# Substitutions in a minibinder against a Pedobacter DUF416 protein

An acidic protein surface poses a chemical problem: its carboxylates are well solvated, and a binder that covers them must compensate for the water it displaces. The site considered here, on a DUF416 domain-containing protein from Pedobacter, mixed such groups with neutral polar and hydrophobic side chains.

Target sequence: MNATQFYEQLSDQLSILPKNQRIAFAVNICDRLLPDYIDFYAQFNWGNPDILKRSIQCAKNAIANVVDEHEVKQLLAELEAVLPDTEEFTDPLGTYALNAACALFELLEYLLNQEIDHLLNISSTITDTIDFKLSELEEDLNEDEILNHPEMLKEWHHQLQISK

Starting minibinder, 81 residues: MERKVRQKLQADFRLLKRKYPSVLEAEQERIYQKYLNQLEDVIEAVDKTGLSEDEKNKILFDANNELKSKMTAAFKEAAAQ

Predicted complex (target, then binder):
Amino acid sequence: MNATQFYEQLSDQLSILPKNQRIAFAVNICDRLLPDYIDFYAQFNWGNPDILKRSIQCAKNAIANVVDEHEVKQLLAELEAVLPDTEEFTDPLGTYALNAACALFELLEYLLNQEIDHLLNISSTITDTIDFKLSELEEDLNEDEILNHPEMLKEWHHQLQISK
Amino acid sequence: MERKVRQKLQADFRLLKRKYPSVLEAEQERIYQKYLNQLEDVIEAVDKTGLSEDEKNKILFDANNELKSKMTAAFKEAAAQ
């Protein structure tokens, strides 16, 4: 399975899921990215992880309940203020934290408009983070080695399992 | 390094999409592809040099920062139209 085949299959699976299971899929990914933002905050004392935690809880509540659109719009505004700029934070943690926050931005927007592309963007956010982290740990990996790396294939498999 | 600078540019694209939502999605994508293509040209050029890995990495890091600044300016200009 290559990246194109992965995203095509993921899109097909998400397209037939009910809304609450789509939200659960996205919450799973955002929960797994959250520690990256927490680590960034601990190291640089910038940002606010509570906004991300509240955003995740808002999405979790939307699994079983009507979306509180006023809360979602408020969280989007708060979240925008705590997106790290990679020009200010050149350390890899800055990129990981930005990805974690942007995934939640996509999730909150999904709650408002239910466009599937948000879910695909969330998926690519965590796979891009894995790509970057592998490049940090194992110098000289080329594209094929990264896209066939056991940790990348494990993420693809996991996403396809939880989107069935 | 080259995977890292690609991923940094993509993360910056994610940020800019959120900062300039008035820019049409197709135009956002066009701007991103323009600067990604320029980054790929720099990566290819640097790969052909006989420079040390440290020298190559510095060139890539500096080029990525410059392209990020240009991409930001392009989003600002598009949002003003």
């Amino acid at each position: 399975m290559n990246a194109t085949q992965f995203y095509e299959q993921l899109s097909d699976q998400l397209s037939i899921l009910p809304k609450n299971q789509r939200i659960a899929f996205a919450v799973n990914i955002c929960d797994r990215l959250l520690p990256d933002y927490i680590d960034f905050y601990a190291q640089f004392n910038w940002g606010n992880p509570d906004i991300l935690k509240r955003s995740i809880q808002c999405a979790k509540n939307a699994i079983a309940n009507v979306v509180d659109e006023h809360e979602v719009k408020q969280l989007l505004a708060e979240l925008e203020a705590v997106l790290p700029d990679t020009e200010e934070f050149t350390d890899p943690l800055g990129t990981y934290a930005l990805n974690a926050a942007c995934a939640l931005f996509e999730l909150l927007e999904y709650l408002l408009n239910q466009e599937i592309d948000h879910l695909l963007n969330i998926s690519s956010t965590i796979t891009d983070t894995i790509d970057f982290k592998l490049s940090e740990l194992e110098e000289d990996l080329n594209e094929d080695e990264i896209l066939n790396h056991p940790e990348m294939l494990k993420e693809w498999h996991h996403q396809l399992q939880i989107s069935k | 390094m080259e995977r890292k600078v690609r991923q940094k540019l993509q993360a910056d694209f994610r940020l800019l999409k959120r900062k300039y939502p008035s820019v049409l999605e197709a135009e956002q994508e066009r701007i991103y592809q323009k600067y990604l293509n320029q980054l790929e040209d720099v990566i290819e050029a640097v790969d052909k040099t006989g420079l040390s890995e440290d020298e190559k990495n510095k060139i890539l890091f500096d080029a990525n920062n410059e392209l990020k600044s240009k991409m930001t300016a392009a989003f600002k200009e598009a949002a003003a139209q």

All structures and outcomes below were computed and remain predictions, untested by experiment. Each mutant was compared with the template, the best design up to that point, which changed only when a mutant outperformed it.

## D12V and K68N

The mutant combining D12V and K68N underperformed in silico. In the template, Asp12 in helix 1 hydrogen-bonded to target Thr86, while Lys68 in helix 3 formed a salt bridge with target Asp85. Both substitutions altered partners of one target loop, but the mutant could not be placed reliably, leaving its contacts unknown.

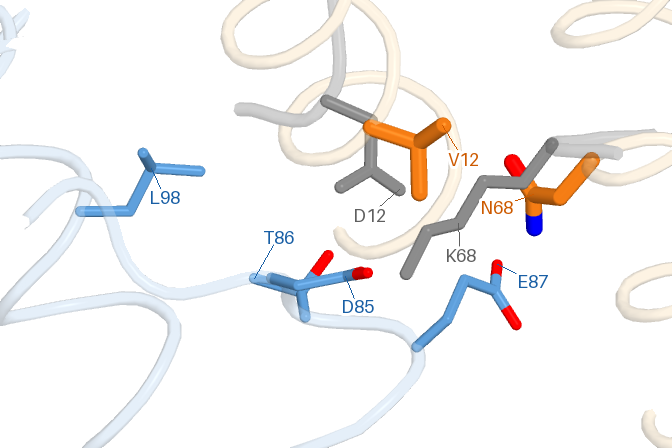
D12V and K68N near target Asp85, Thr86 and Glu87, with old side chains gray, new ones orange and target residues blue. The close-ups each come from a single predicted structure, whose polar contacts are dashed; the description keeps to bonds found in a majority of the models.

## R14N and K19R

With R14N and K19R, the binder was predicted to bind worse. Its Arg14, in helix 1, had paired with target Asp128 and hydrogen-bonded to target Asn99 and Thr125, whereas its Lys19 only grazed target Glu80. No dependable complex emerged. Loss of the arginine network was a plausible cause, though neither substitution was isolated.

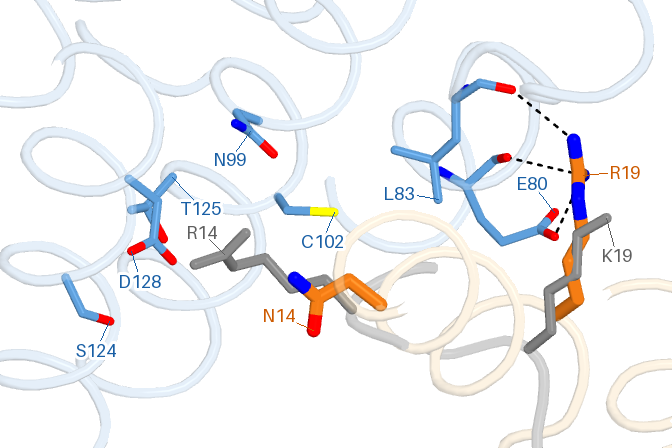
R14N and K19R beside target Glu80, Asn99, Thr125 and Asp128.

## D12L and R14F

Together, D12L and R14F underperformed the template in silico. Both replaced hydrogen-bonding side chains with hydrocarbon, which could not satisfy target Thr86 or Asp128 in the same way. The mutant's position on the target remained uncertain.

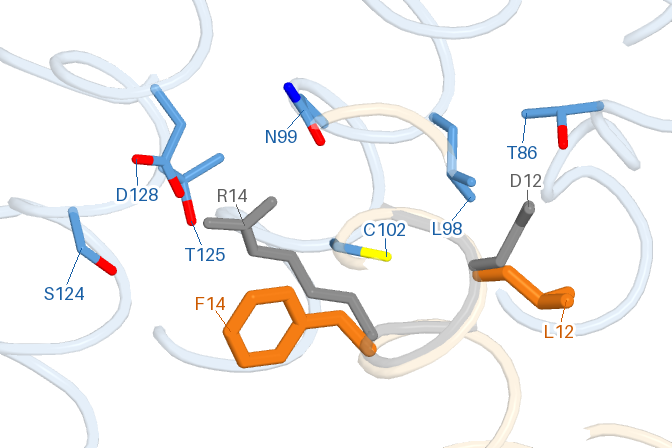
D12L and R14F, overlaid on the template's pose, near target Thr86, Asn99 and Asp128.

## R14K

Predicted binding worsened with R14K alone, and no reliable arrangement was obtained. Because lysine preserved the positive charge, the position probably needed arginine's reach and branched guanidinium group, which can serve several acceptors at once.

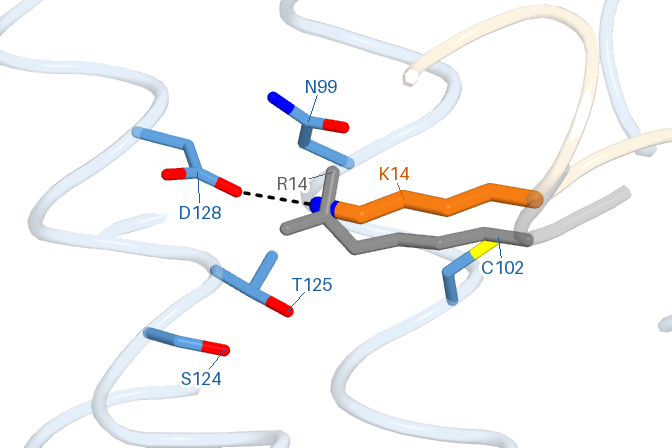
R14K among target Asn99, Cys102, Ser124, Thr125 and Asp128.

## Q10K and D12K

The modelled interface improved greatly with Q10K and D12K, both in helix 1. Binder Lys10 formed a salt bridge with target Asp128, where glutamine had offered a hydrogen bond. Binder Lys12 exchanged aspartate's hydrogen bond to target Thr86 for salt bridges with target Asp85 and Glu87. Nearby, binder Lys8 gained a hydrogen bond to the backbone of target Thr90.

Charge complementarity likely explained the gain, although the share of each lysine was unknown. This mutant became the template.

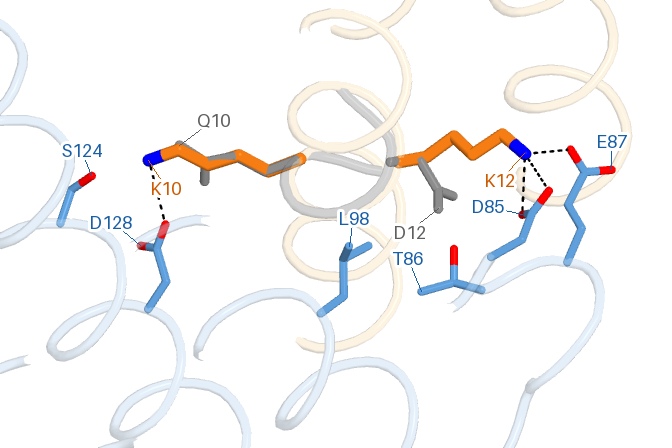
Q10K and D12K with target Asp85, Thr86, Glu87 and Asp128.

## R18I

The R18I mutant was predicted to bind far better. In binder helix 1, Arg18 had formed salt bridges with target Glu106 and Glu109 while lying against target Leu83 and Phe105. Isoleucine gave up the bridges, kept both hydrophobic neighbors and added contacts with target Glu80 and Cys102. A compact, branched hydrocarbon apparently suited this patch better than a charged group. R18I was carried forward.

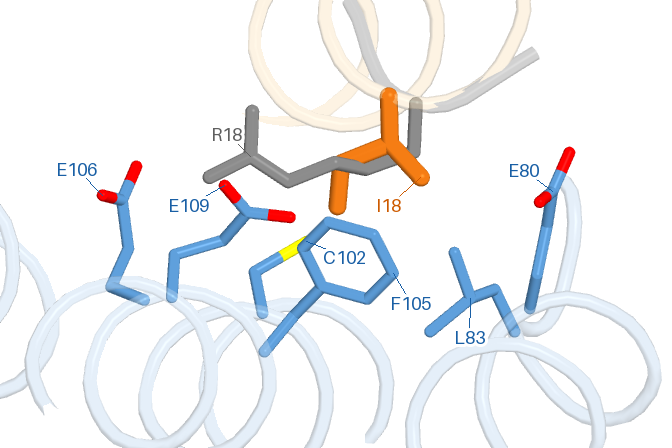
R18I amid target Leu83, Cys102, Phe105, Glu106 and Glu109.

## R3N and K4R

Introducing R3N and K4R left predicted binding about the same. At the start of binder helix 1, Asn3 replaced salt bridges to target Asp131 and Glu143 with a hydrogen bond to the former and contact with target Ile146. Binder Arg4 reproduced lysine's contacts, including its salt bridge to target Glu136. Neither substitution was retained.

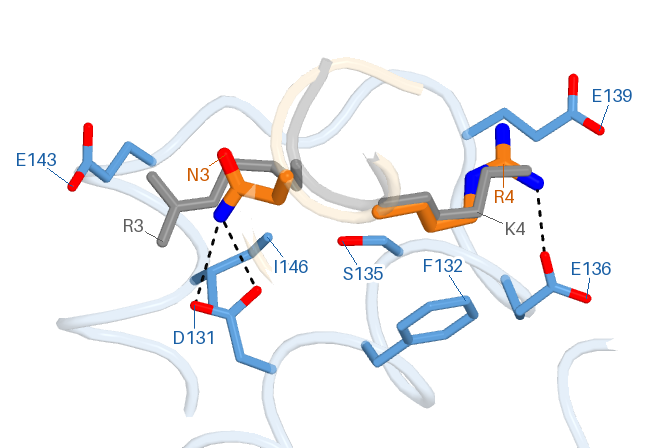
R3N and K4R near target Asp131, Glu136, Glu143 and Ile146.

## A11Y and F61M

With A11Y and F61M, the modelled interface deteriorated sharply. Binder Ala11 had sat lightly against target Thr95, Leu98 and Asn99. Tyrosine reached target Thr95, Asp128 and Phe132, but binder Lys4 and Gln7 lost packing, suggesting that the ring crowded helix 1. In binder helix 3, Met61 failed to maintain phenylalanine's contact with target Thr90. Either change could have contributed.

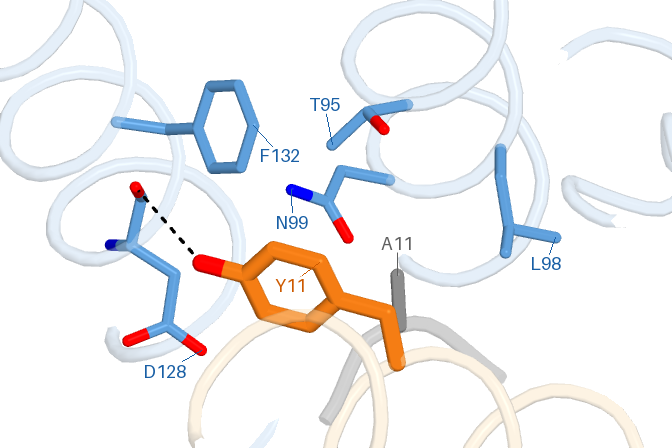
A11Y with target Thr95, Leu98, Asp128 and Phe132.

## K4R and R14Y

The K4R and R14Y mutant underperformed by a wide margin in silico. Binder Arg4 again preserved lysine's contacts. Binder Tyr14 still lay against target Cys102 and Thr125, but made only a hydrogen bond to target Asp128 and lost the template's hydrogen bonds to target Asn99 and Ser124. This implicated position 14, consistent with its earlier replacements, although R14Y was not tested alone.

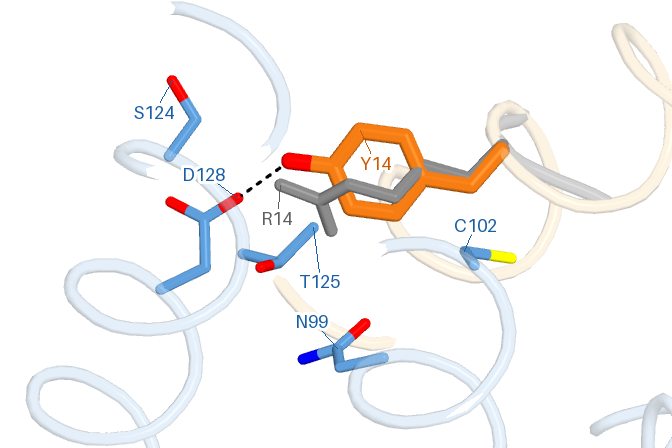
R14Y facing target Asn99, Ser124, Thr125 and Asp128.

## A11N and I18M

Worse binding was predicted for A11N with I18M. Binder Asn11 gained a hydrogen bond to target Thr95, and binder Met18 touched target Glu106 instead of Glu80. Although salt bridges appeared elsewhere, binder Arg3 lost target Glu143 and binder Lys4 lost target Phe132. A larger residue at position 11 or a more flexible one at 18 may have shifted the helix.

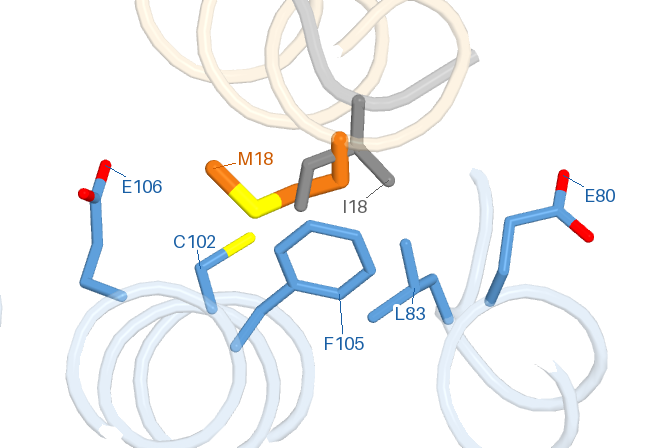
I18M beside target Glu80, Leu83, Phe105 and Glu106.

## E25K

E25K made no appreciable difference in silico. Neither side chain at this helix 2 position contacted the target consistently, which probably explained why reversing the charge mattered so little. The template stood.

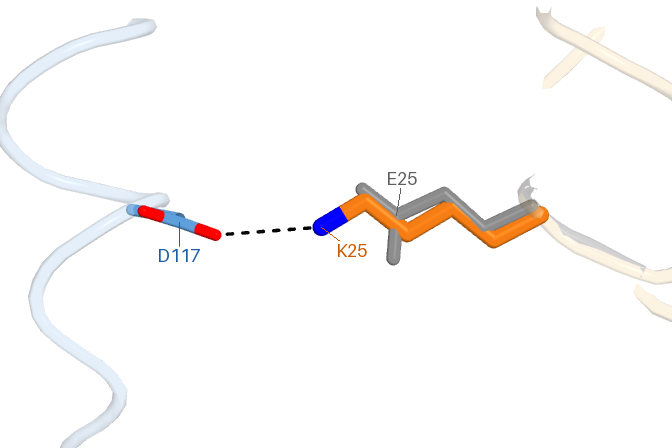
E25K shown with target Asp117.

## Q7M and S69N

The mutant bearing Q7M and S69N roughly matched the template in silico. Binder Met7, like glutamine, rested against target Asp128, Asp131 and Phe132, suggesting that shape mattered more than polarity there. In binder helix 3, Asn69 only brushed target Glu87, as serine had.

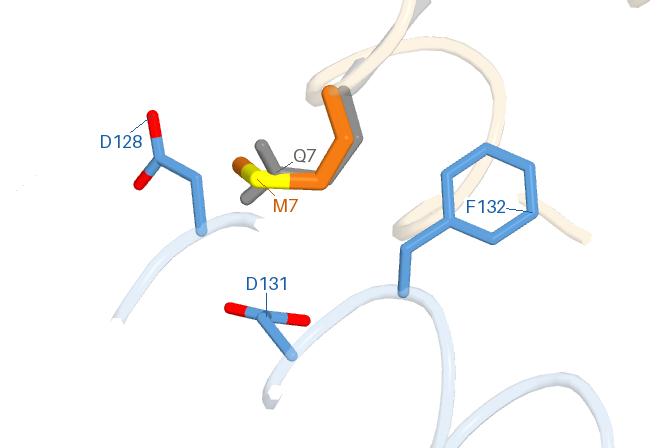
Q7M next to target Asp128, Asp131 and Phe132.

## K12R and K68E

Predicted binding held steady with K12R and K68E. Binder Arg12 kept the salt bridges to target Asp85 and Glu87 and added a hydrogen bond to target Thr86. Binder Glu68 also bonded to that threonine but lost lysine's packing against target Glu87. Hydrogen bonds from binder Lys8 and Thr72 disappeared, perhaps offsetting any gain.

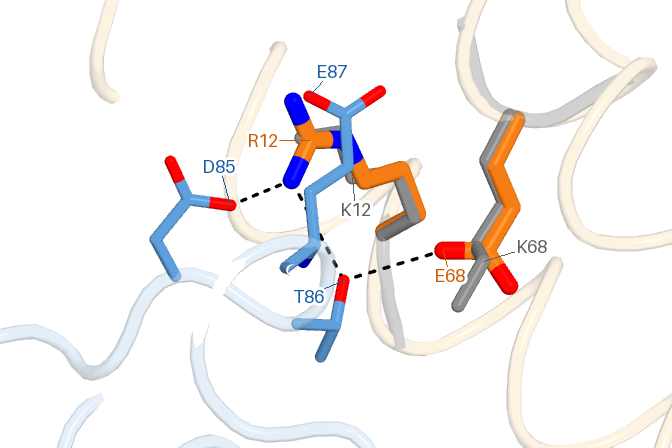
K12R and K68E at target Asp85, Thr86 and Glu87.

## N65L and K68Q

N65L and K68Q, both in helix 3, together outperformed the template in silico. Binder Leu65 settled against target Glu87, which asparagine had scarcely reached. Binder Lys68 had bonded to the backbone of target Thr86 and touched Glu87; glutamine packed against both and hydrogen-bonded to Thr86 and the Glu87 backbone. A closer fit around this target loop probably underlay the joint gain, and both substitutions entered the template.

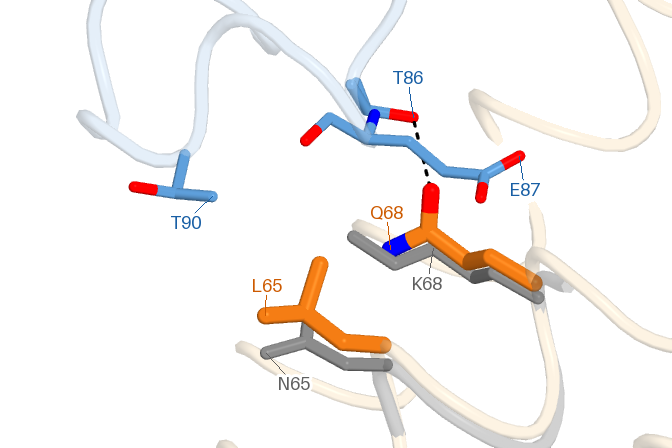
N65L and K68Q alongside target Thr86, Glu87 and Thr90.

## R3N

On its own, R3N performed much like the new template in silico. Asparagine again traded the salt bridges for a hydrogen bond to target Asp131 and contact with target Ile146. Those ion pairs therefore seemed replaceable, though binder Arg3 was kept.

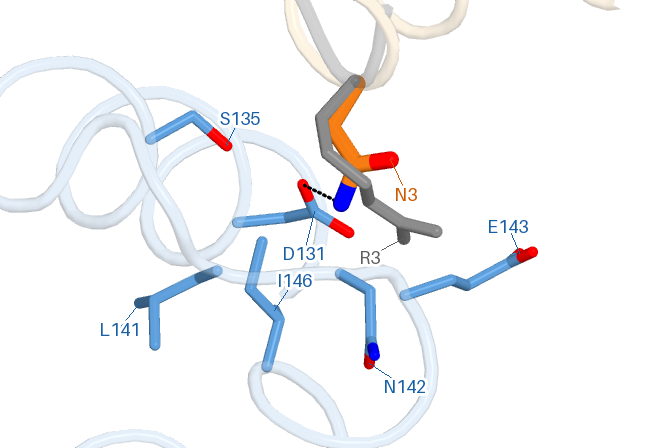
R3N near target Asp131, Glu143 and Ile146.

## K8T and L24S

The modelled interface neither improved nor deteriorated appreciably with K8T and L24S. Binder Lys8 had bonded to the backbone of target Thr90 and touched target Phe132; threonine instead met target Thr86, possibly an even exchange. Binder position 24, in a loop, made no persistent target contact with either side chain.

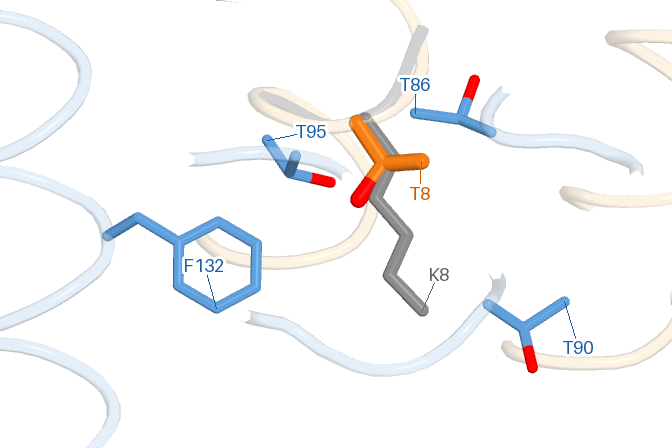
K8T with target Thr86, Thr90 and Phe132.

## The design with Q10K, D12K, R18I, N65L and K68Q

The best design carried these five substitutions and was predicted to bind far better than the start, with a confidently modelled interface.

Final sequence: MERKVRQKLKAKFRLLKIKYPSVLEAEQERIYQKYLNQLEDVIEAVDKTGLSEDEKNKILFDANLELQSKMTAAFKEAAAQ

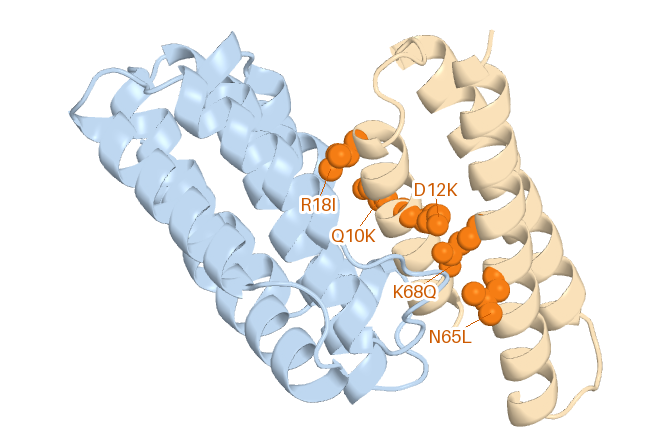
The final complex, with the target pale blue, the binder pale orange and side chains differing from the start as orange spheres.

## What the predictions favored

Binder helix 1 carried most of the interface. The predictions favored arginine at position 14, linking target Asn99, Ser124 and Asp128, and positive side chains at 10 and 12, facing target Asp128 and the acidic loop respectively. Hydrophobic Leu15 and Ile18 of the binder covered the patch formed by target Leu83, Leu98, Cys102 and Phe105. In binder helix 3, leucine at 65 with glutamine at 68 suited the target loop around Thr86 and Glu87.

Binder positions 3, 4, 7, 8, 24, 25 and 69 appeared tolerant of the alternatives tried, though position 4 always remained positive. The predictions argued against replacing binder Arg14, even with lysine. They also counseled caution in enlarging binder Ala11 or placing methionine at 18 or 61, although that evidence came only from paired substitutions.